A phenylalanine on a β-strand, next in sequence to a tyrosine and close to a helix, marked the site on the target, an Lrp/AsnC family transcriptional regulator from Pseudonocardia. The binder was a 113-residue nanobody.

Target sequence (possibly a single domain): MTGLPVAEVSKAIAEWEASGAIRRYKAVIDWDAVDDDPTSEIVIAFIDVSLAPARGVGFDDVAARIARFDEVRSVHLVSGGHDLRCTVTGRSIRAVSDFVSQKLSTIDRVRATATYFVLKTYKRDGDSFTPAEQDHRLPVTP

Starting nanobody: QVQLQESGGGLVQAGGSLRLSCAASGNTVSKNSYGWYRQAPGKEREFVAAILVNGRTSYADSVKGRFTISRDNAKNTVYLQMNSLKPEDTAVYYCASFSPPYWGQGTQVTVSS

Folding the sequences together gives this model.
């Protein structure tokens, strides 16, 4: 406990909700802990996007355009000055591939893309997905 | 310099089988994801199959149950086994990597009725 009264904490939370500093609440789910989970078919990919230079035009317009696609979970301007890193999801590898070829690569300023499929997530946004009871290998017993 | 070279295309009767090969150089097949795409005359290139580093695969609905993507890490080669071929499978088949994207030259598959 931080030592703050519950009433003071509740008031601060309510003020942040009213101001929009708290934008929403969402659950963090460990999908590996859910047997026969149909969402285990969800494909996550990181896509590096190289942009053609454009005088007087920054990266914000292209990044905003990319961010409007429903498939896109995040867009970041990364070091290198003109490159974006995107996170996308799809129902299959095909869906991600189609997004790249049909939507992302058709943007005039997009010069090149590279798609890195996520094979396993260990930690995301500070949340660990490490199996809780795997602290050692099972011994080989005679 | 990644280079991808397809082989194994040709003419086959409907109901027959072909195995396409995609030999990679300058890239390790076990450390990248690969796909097969195809393009029929007058049509846009379409997704056929993909295989990820961990072996997970995905297929177009039109080829599920008939085509199998696989790889041989010792030979640094990706395969597409095509069974129960139909005339609508006639196309140039391309092998591609994803990160970064490289394309082969394509191999013609023609399925006669």

All structures and outcomes here came from computation, and none from a laboratory measurement. Residues are numbered sequentially along each chain, without an antibody numbering scheme.

In the starting model, the nanobody's CDR3 lay along the target strand from Thr113 to that phenylalanine, Phe117. CDR2 covered the target's Ile93, Phe117 and Leu119, while framework residues Tyr37 and Phe47 met the target helix at Arg94 and Ser97. A script chose the replacements, and each variant was built from and compared with the incumbent, the best design up to that point.

S58D, in CDR2, was favored by the calculation. The serine had only rested against the target's Ile93. Aspartate kept that contact and added hydrogen bonds to the target's Ser92 and to the backbone of Ile93 and Arg94. These residues begin a helix, where unpaired backbone NH groups are natural partners for a carboxylate, which probably explained the gain. The variant became the incumbent.

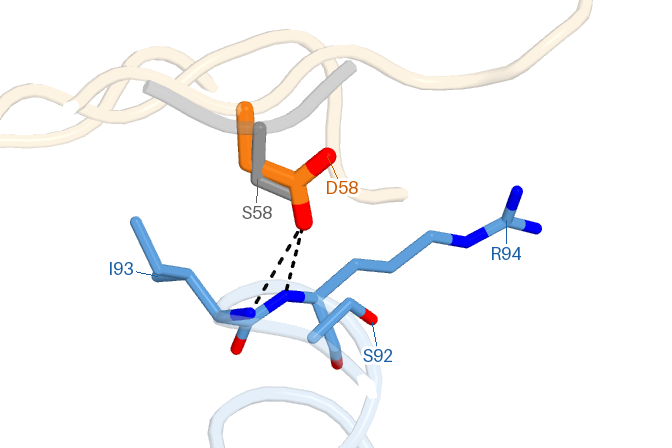
S58D, with the old side chain in gray, the new one in orange, and target residues Ser92, Ile93 and Arg94 in blue. Dashes in these pictures mark polar contacts in a single prediction; some don't hold up in repeat predictions, and the text doesn't count them.

S33P, in CDR1, was expected to hurt badly. Ser33 had only grazed the target's Phe117, yet the proline variant could not be placed reliably on the target. So light a contact did not explain the result, though proline's rigid backbone may have distorted the loop.

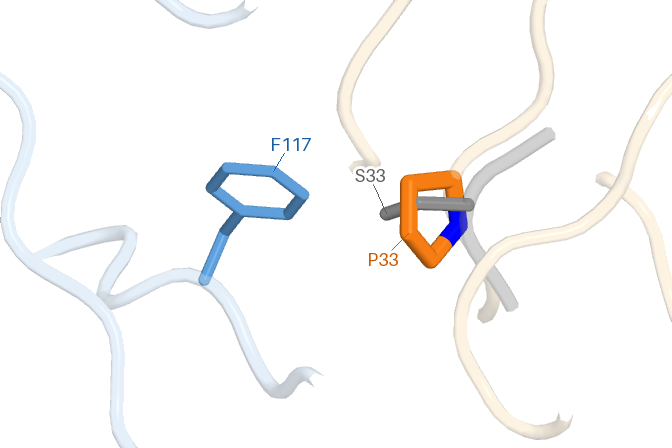
S33P beside the target's Phe117.

The calculation was next applied to N54L with S99D, and strongly disfavored the pair. In CDR2, Asn54 had lain against the target's Leu119. In CDR3, Ser99 had touched the target's Ala114 and Tyr116 and hydrogen-bonded to the backbone of Thr115. No dependable complex emerged, and the damage could not be assigned to either replacement.

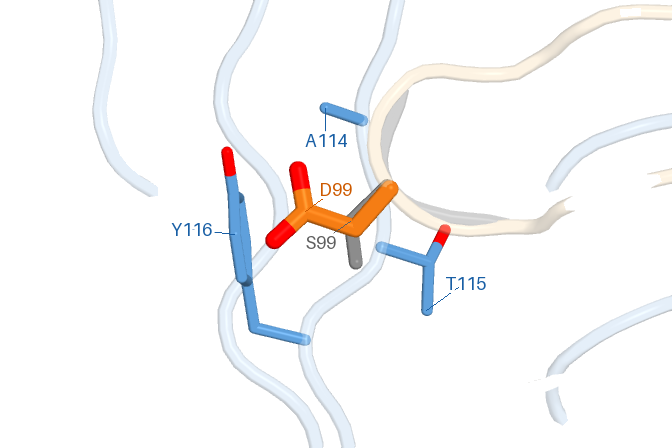
S99D near target residues Ala114, Thr115 and Tyr116, with the variant overlaid on the earlier design's pose.

F98H and S99L, made together in CDR3, were also expected to hurt severely. Phe98 had paired its backbone with the target's Thr115 and packed against Thr115 and Phe117. Histidine offered a smaller, more polar ring, while leucine removed the neighboring serine's hydroxyl. Either change could have upset the fit along the strand, and the variant's position was left uncertain.

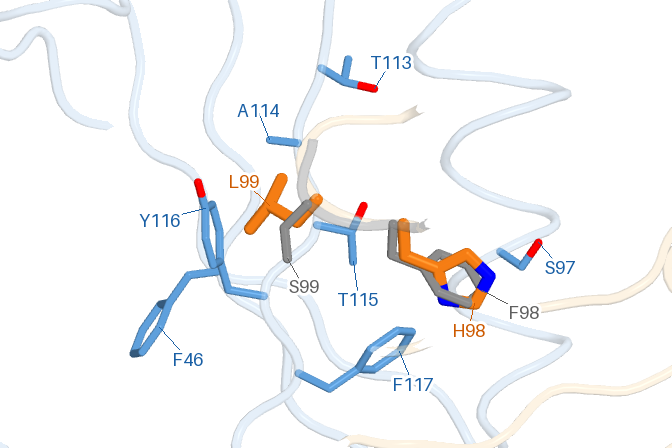
F98H and S99L overlaid on the earlier design's pose, near target residues including Thr115, Tyr116 and Phe117.

The CDR2 combination of L52F and D58Y was heavily disfavored. Leu52 had sat among the target's Ile93, Phe117 and Leu119, and Asp58 had bonded to the start of the helix. The variant put bulky rings at both positions and gave no trustworthy binding mode. Crowding and loss of the carboxylate were both plausible causes.

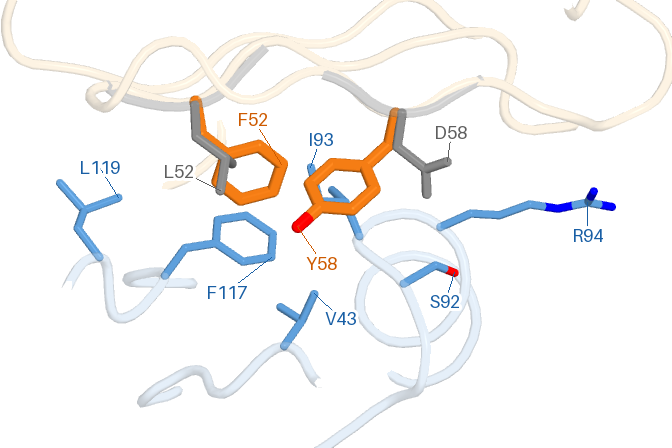
L52F and D58Y overlaid on the earlier design's pose, near target residues including Ser92, Ile93, Arg94, Phe117 and Leu119.

On its own, S99V was expected to hurt. Valine preserved the contacts with the target's Ala114 and Tyr116, but the hydrogen bond to the backbone of Thr115 disappeared. This suggested that nonpolar packing at this part of the strand could not substitute for a small hydrogen-bonding side chain.

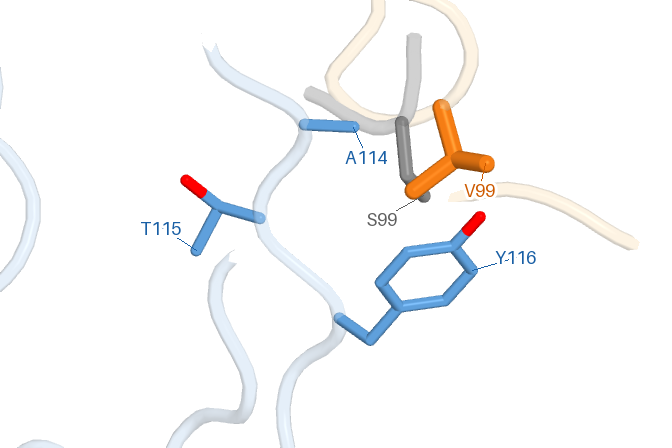
S99V with target residues Ala114, Thr115 and Tyr116.

A50V, in CDR2, was strongly disfavored by the calculation. The alanine had made only marginal contact with the target's Ile93, and with valine there was no convincing model of the complex. The branched side chain may have lacked room, although the contacts alone did not establish this.

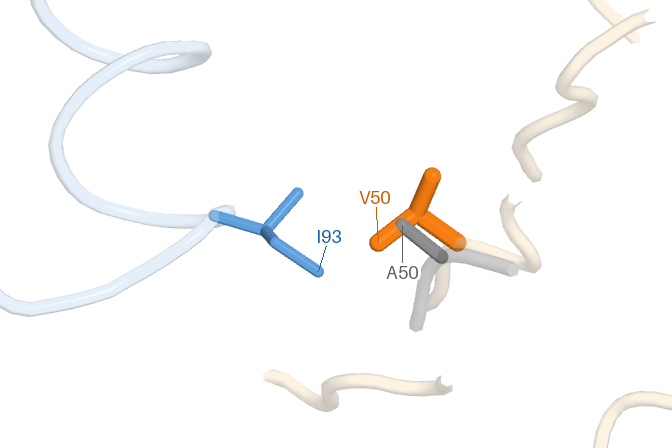
A50V next to the target's Ile93.

P101Q, in CDR3, was expected to help. Proline had rested on the target's Thr113 and Ala114, whereas glutamine formed a backbone-to-backbone hydrogen bond with Thr113. Proline lacks a backbone NH, so its removal probably let CDR3 pair further along the target strand. The nanobody's Phe98 also gained contact with the target's Ser97. Although Arg56 lost its hydrogen bond to the backbone of the target's Glu41, and Asp58 its bond to the target's Ser92, the variant became the incumbent.

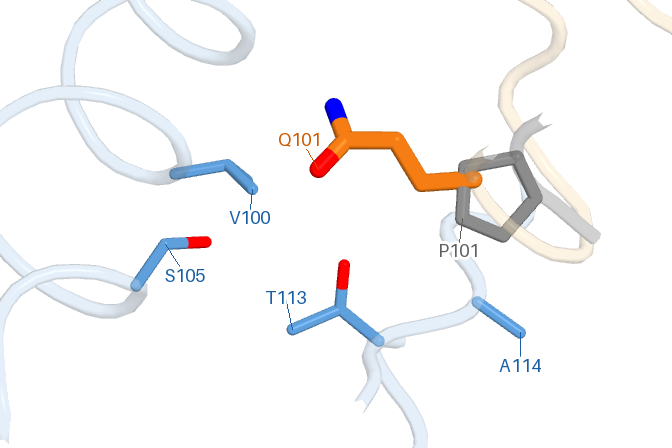
P101Q with target residues Val100, Ser105, Thr113 and Ala114.

With L52Y, the calculation turned sharply against the design. In the incumbent, Leu52 packed against the target's Ile93 and Phe117, but the tyrosine variant had no well-defined placement. A larger ring with a polar tip was probably a poor match for that nonpolar space.

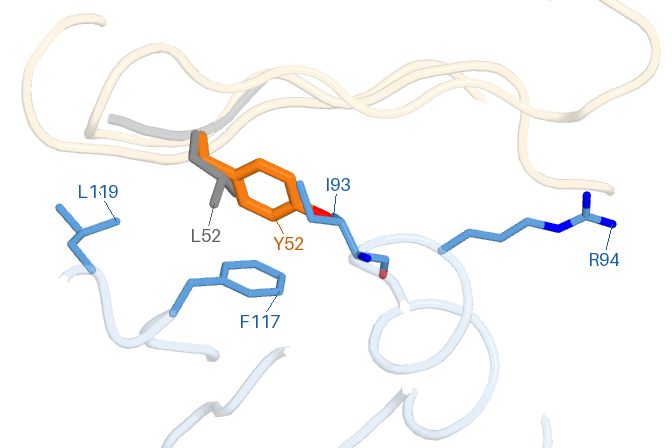
L52Y overlaid on the earlier design's pose, with target residues Ile93, Arg94, Phe117 and Leu119.

R56K, in CDR2, was expected to make no appreciable difference. Lysine lay against the target's Ile93 as arginine had, and both side chains offer a long aliphatic stem ending in a positive charge. The incumbent kept its arginine.

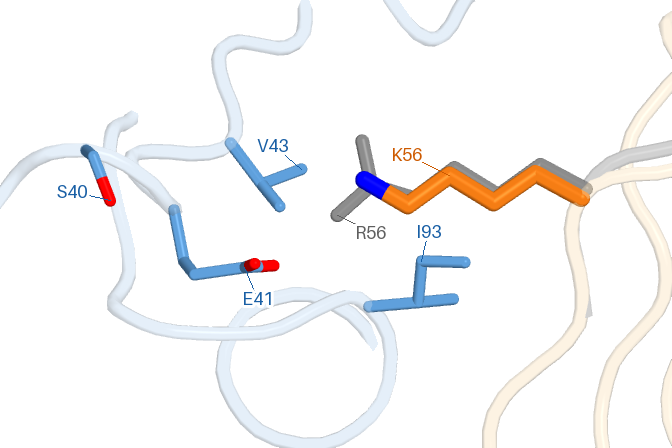
R56K with target residues Ser40, Glu41, Val43 and Ile93.

The reversion D58S was disfavored. Serine still touched the target's Ile93 but gave up the hydrogen bonds to the backbone of Ile93 and Arg94. Because the bond to the target's Ser92 was already absent from the incumbent, this result pointed to the backbone bonds as aspartate's main contribution.

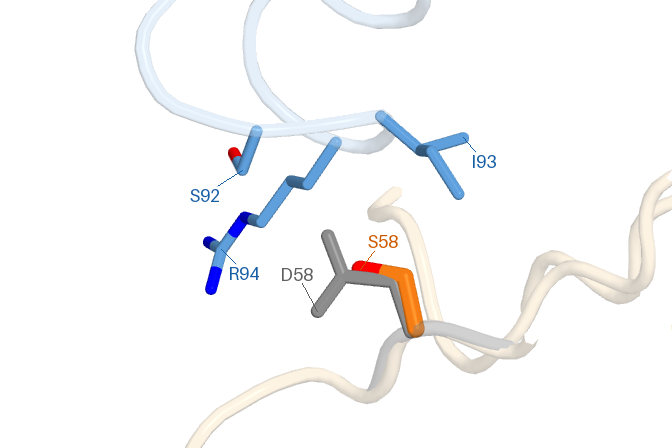
D58S with target residues Ser92, Ile93 and Arg94.

L52G was expected to hurt considerably. Glycine lost the contact with the target's Phe117 and scarcely reached Ile93. The surrounding nanobody residues adjusted: Ala50 settled against Ile93, and Arg56 and Asp58 regained their bonds to the target's Glu41 and Ser92. However, both stopped packing on Ile93, and Phe47 came away from the target's Ser97. The recovered hydrogen bonds apparently could not compensate for the missing hydrophobic side chain.

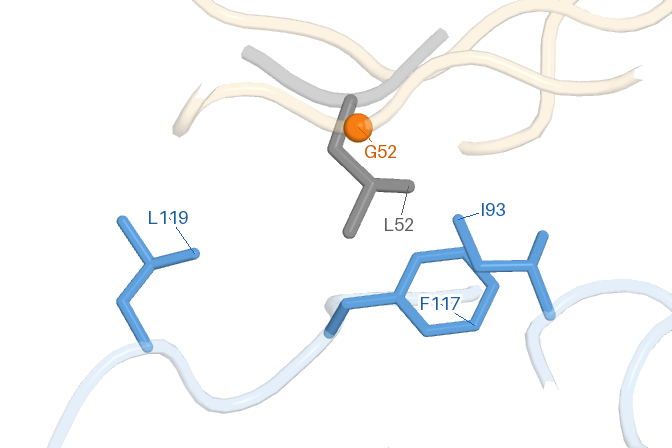
L52G with target residues Ile93, Phe117 and Leu119.

Tested alone, D58Y was disfavored by a wide margin. Tyrosine removed the carboxylate that had bonded to the backbone of the target's Ile93 and Arg94, and no reliable complex was obtained. Serine had lost the same bonds at lower cost, so bulk probably added to the penalty. This replacement might therefore have been enough to account for the earlier result with L52F.

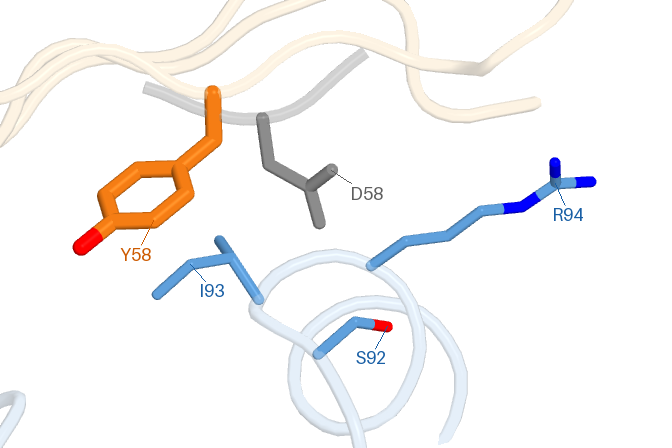
D58Y with target residues Ser92, Ile93 and Arg94.

Together, R56K and Q101F were favored by the calculation. Lys56 stayed against the target's Ile93 and now formed a salt bridge with Glu41. Phe101 kept the backbone bond to the target's Thr113 and added packing against Val100 and Ser101 on the target helix. The nanobody's Tyr37 gained hydrogen bonds to the backbone of the target's Ser97 and to both backbone and side chain of Asp98, while its Ser99 lost contact with Ala114.

The neutral result for R56K alone hinted that the new ring mattered. However, Q101F was not tested separately and the salt bridge appeared only in the pair, so the credit remained shared. Both replacements were carried into the new incumbent.

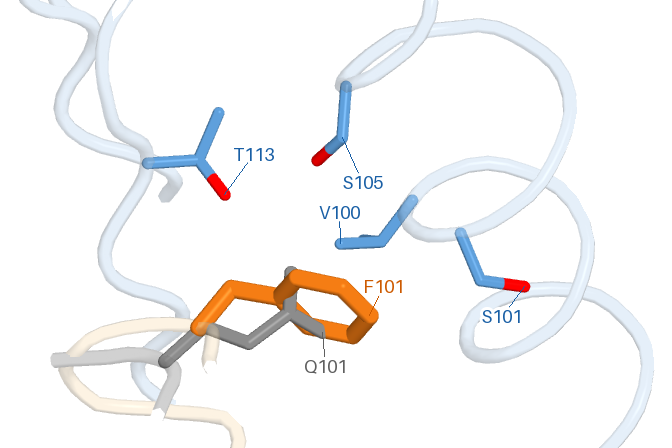
Q101F with target residues Val100, Ser101, Ser105 and Thr113.

F98L, in CDR3, was expected to do substantial harm. Leucine retained the backbone bond to the target's Thr115 and the contact with Phe117, but lost the packing on Ser97, Val100 and Thr115. The nanobody's Ser33 also left Phe117, and its Tyr37 lost its bonds to Ser97. The broad aromatic ring seemed necessary to span the target's helix and strand.

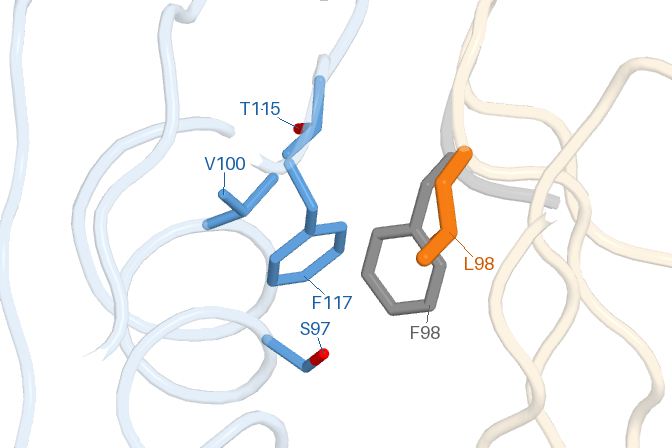
F98L with target residues Ser97, Val100, Thr115 and Phe117.

L52Y, repeated on this incumbent, was again strongly disfavored. Leucine's packing against the target's Ile93 and Phe117 gave way to an unresolved binding mode. Taken with the glycine result, this suggested a space that needed filling but could not accept a tyrosine.

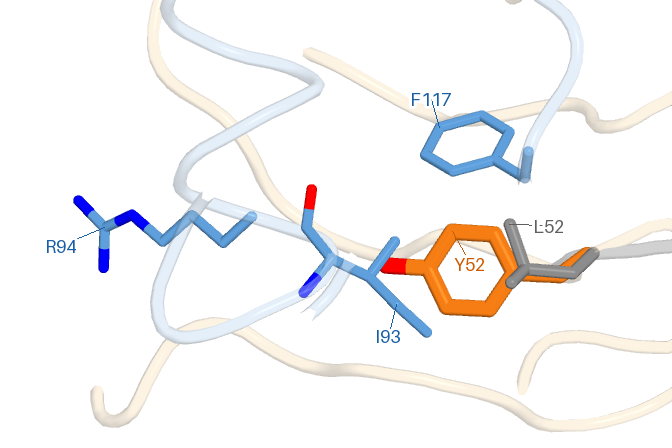
L52Y overlaid on the earlier design's pose, with target residues Ile93, Arg94 and Phe117.

K56N combined with S99H was expected to hurt. The shorter, neutral Asn56 lost the salt bridge to the target's Glu41 and only brushed Ile93. His99 packed against the target's Ala114 and Tyr116, but lacked the hydrogen bond that Ser99 made to Tyr116 in the incumbent. Each position thus lost a polar interaction, and their effects could not be separated.

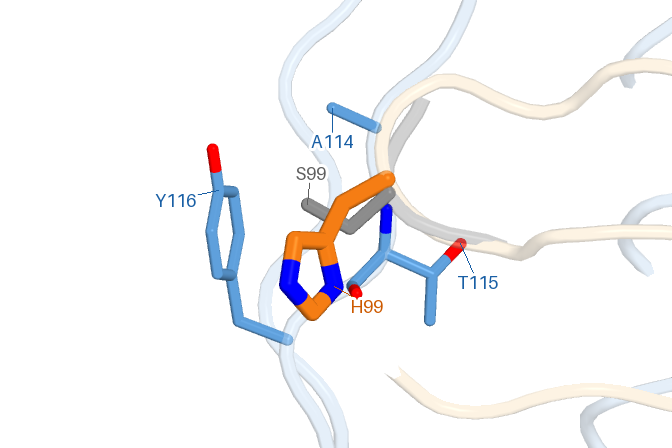
S99H with target residues Ala114, Thr115 and Tyr116.

The pairing of D58I with S99E was heavily disfavored by the calculation. An isoleucine side chain could not reproduce aspartate's bonds to the backbone of the target's Ile93 and Arg94, and glutamate put a longer, charged group where serine had bonded to Tyr116. The variant could not be positioned with confidence, and neither replacement could be singled out.

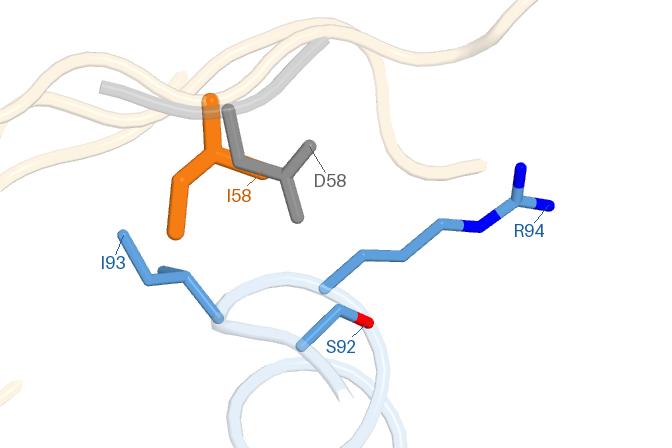
D58I overlaid on the earlier design's pose, with target residues Ser92, Ile93 and Arg94.

The best design overall was the variant that introduced R56K and Q101F, and it differed from the start by R56K, S58D and P101F. The calculation favored it far above the starting nanobody and gave it a confidently predicted interface.

Final nanobody: QVQLQESGGGLVQAGGSLRLSCAASGNTVSKNSYGWYRQAPGKEREFVAAILVNGKTDYADSVKGRFTISRDNAKNTVYLQMNSLKPEDTAVYYCASFSPFYWGQGTQVTVSS

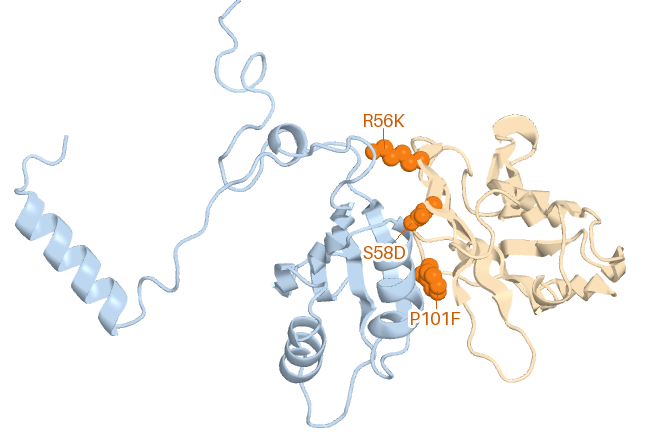
The whole final complex, with the target in pale blue, the nanobody in pale orange, and side chains that differ from the start as orange spheres.

The predictions favored a binder that engaged the target's helix and strand together. Along the strand, this meant backbone pairing from nanobody positions 98 and 101 to the target's Thr115 and Thr113. Phenylalanine was preferred at 98, reaching from the helix to Phe117, with a small, hydrogen-bonding serine at 99. Position 101 did better with a backbone NH, and in the best design its phenylalanine also covered the target's Val100 and Ser101.

In CDR2, the predictions favored a medium-sized hydrophobic leucine at 52, against the target's Ile93 and Phe117, and aspartate at 58, facing the backbone at the start of the helix. A long, positive side chain at 56 could reach the target's Glu41, though its separate value was uncertain. Framework residues Tyr37 and Phe47 supplied hydrogen bonds and packing along the helix but were never varied.

The replacements to avoid, on these predictions, were tyrosine or glycine at 52, serine or tyrosine at 58, leucine at 98, valine at 50 or 99, and proline at 33 or 101. Other substitutions at 52, 54, 56, 58, 98 and 99 were disfavored only in pairs, which left their individual effects unknown.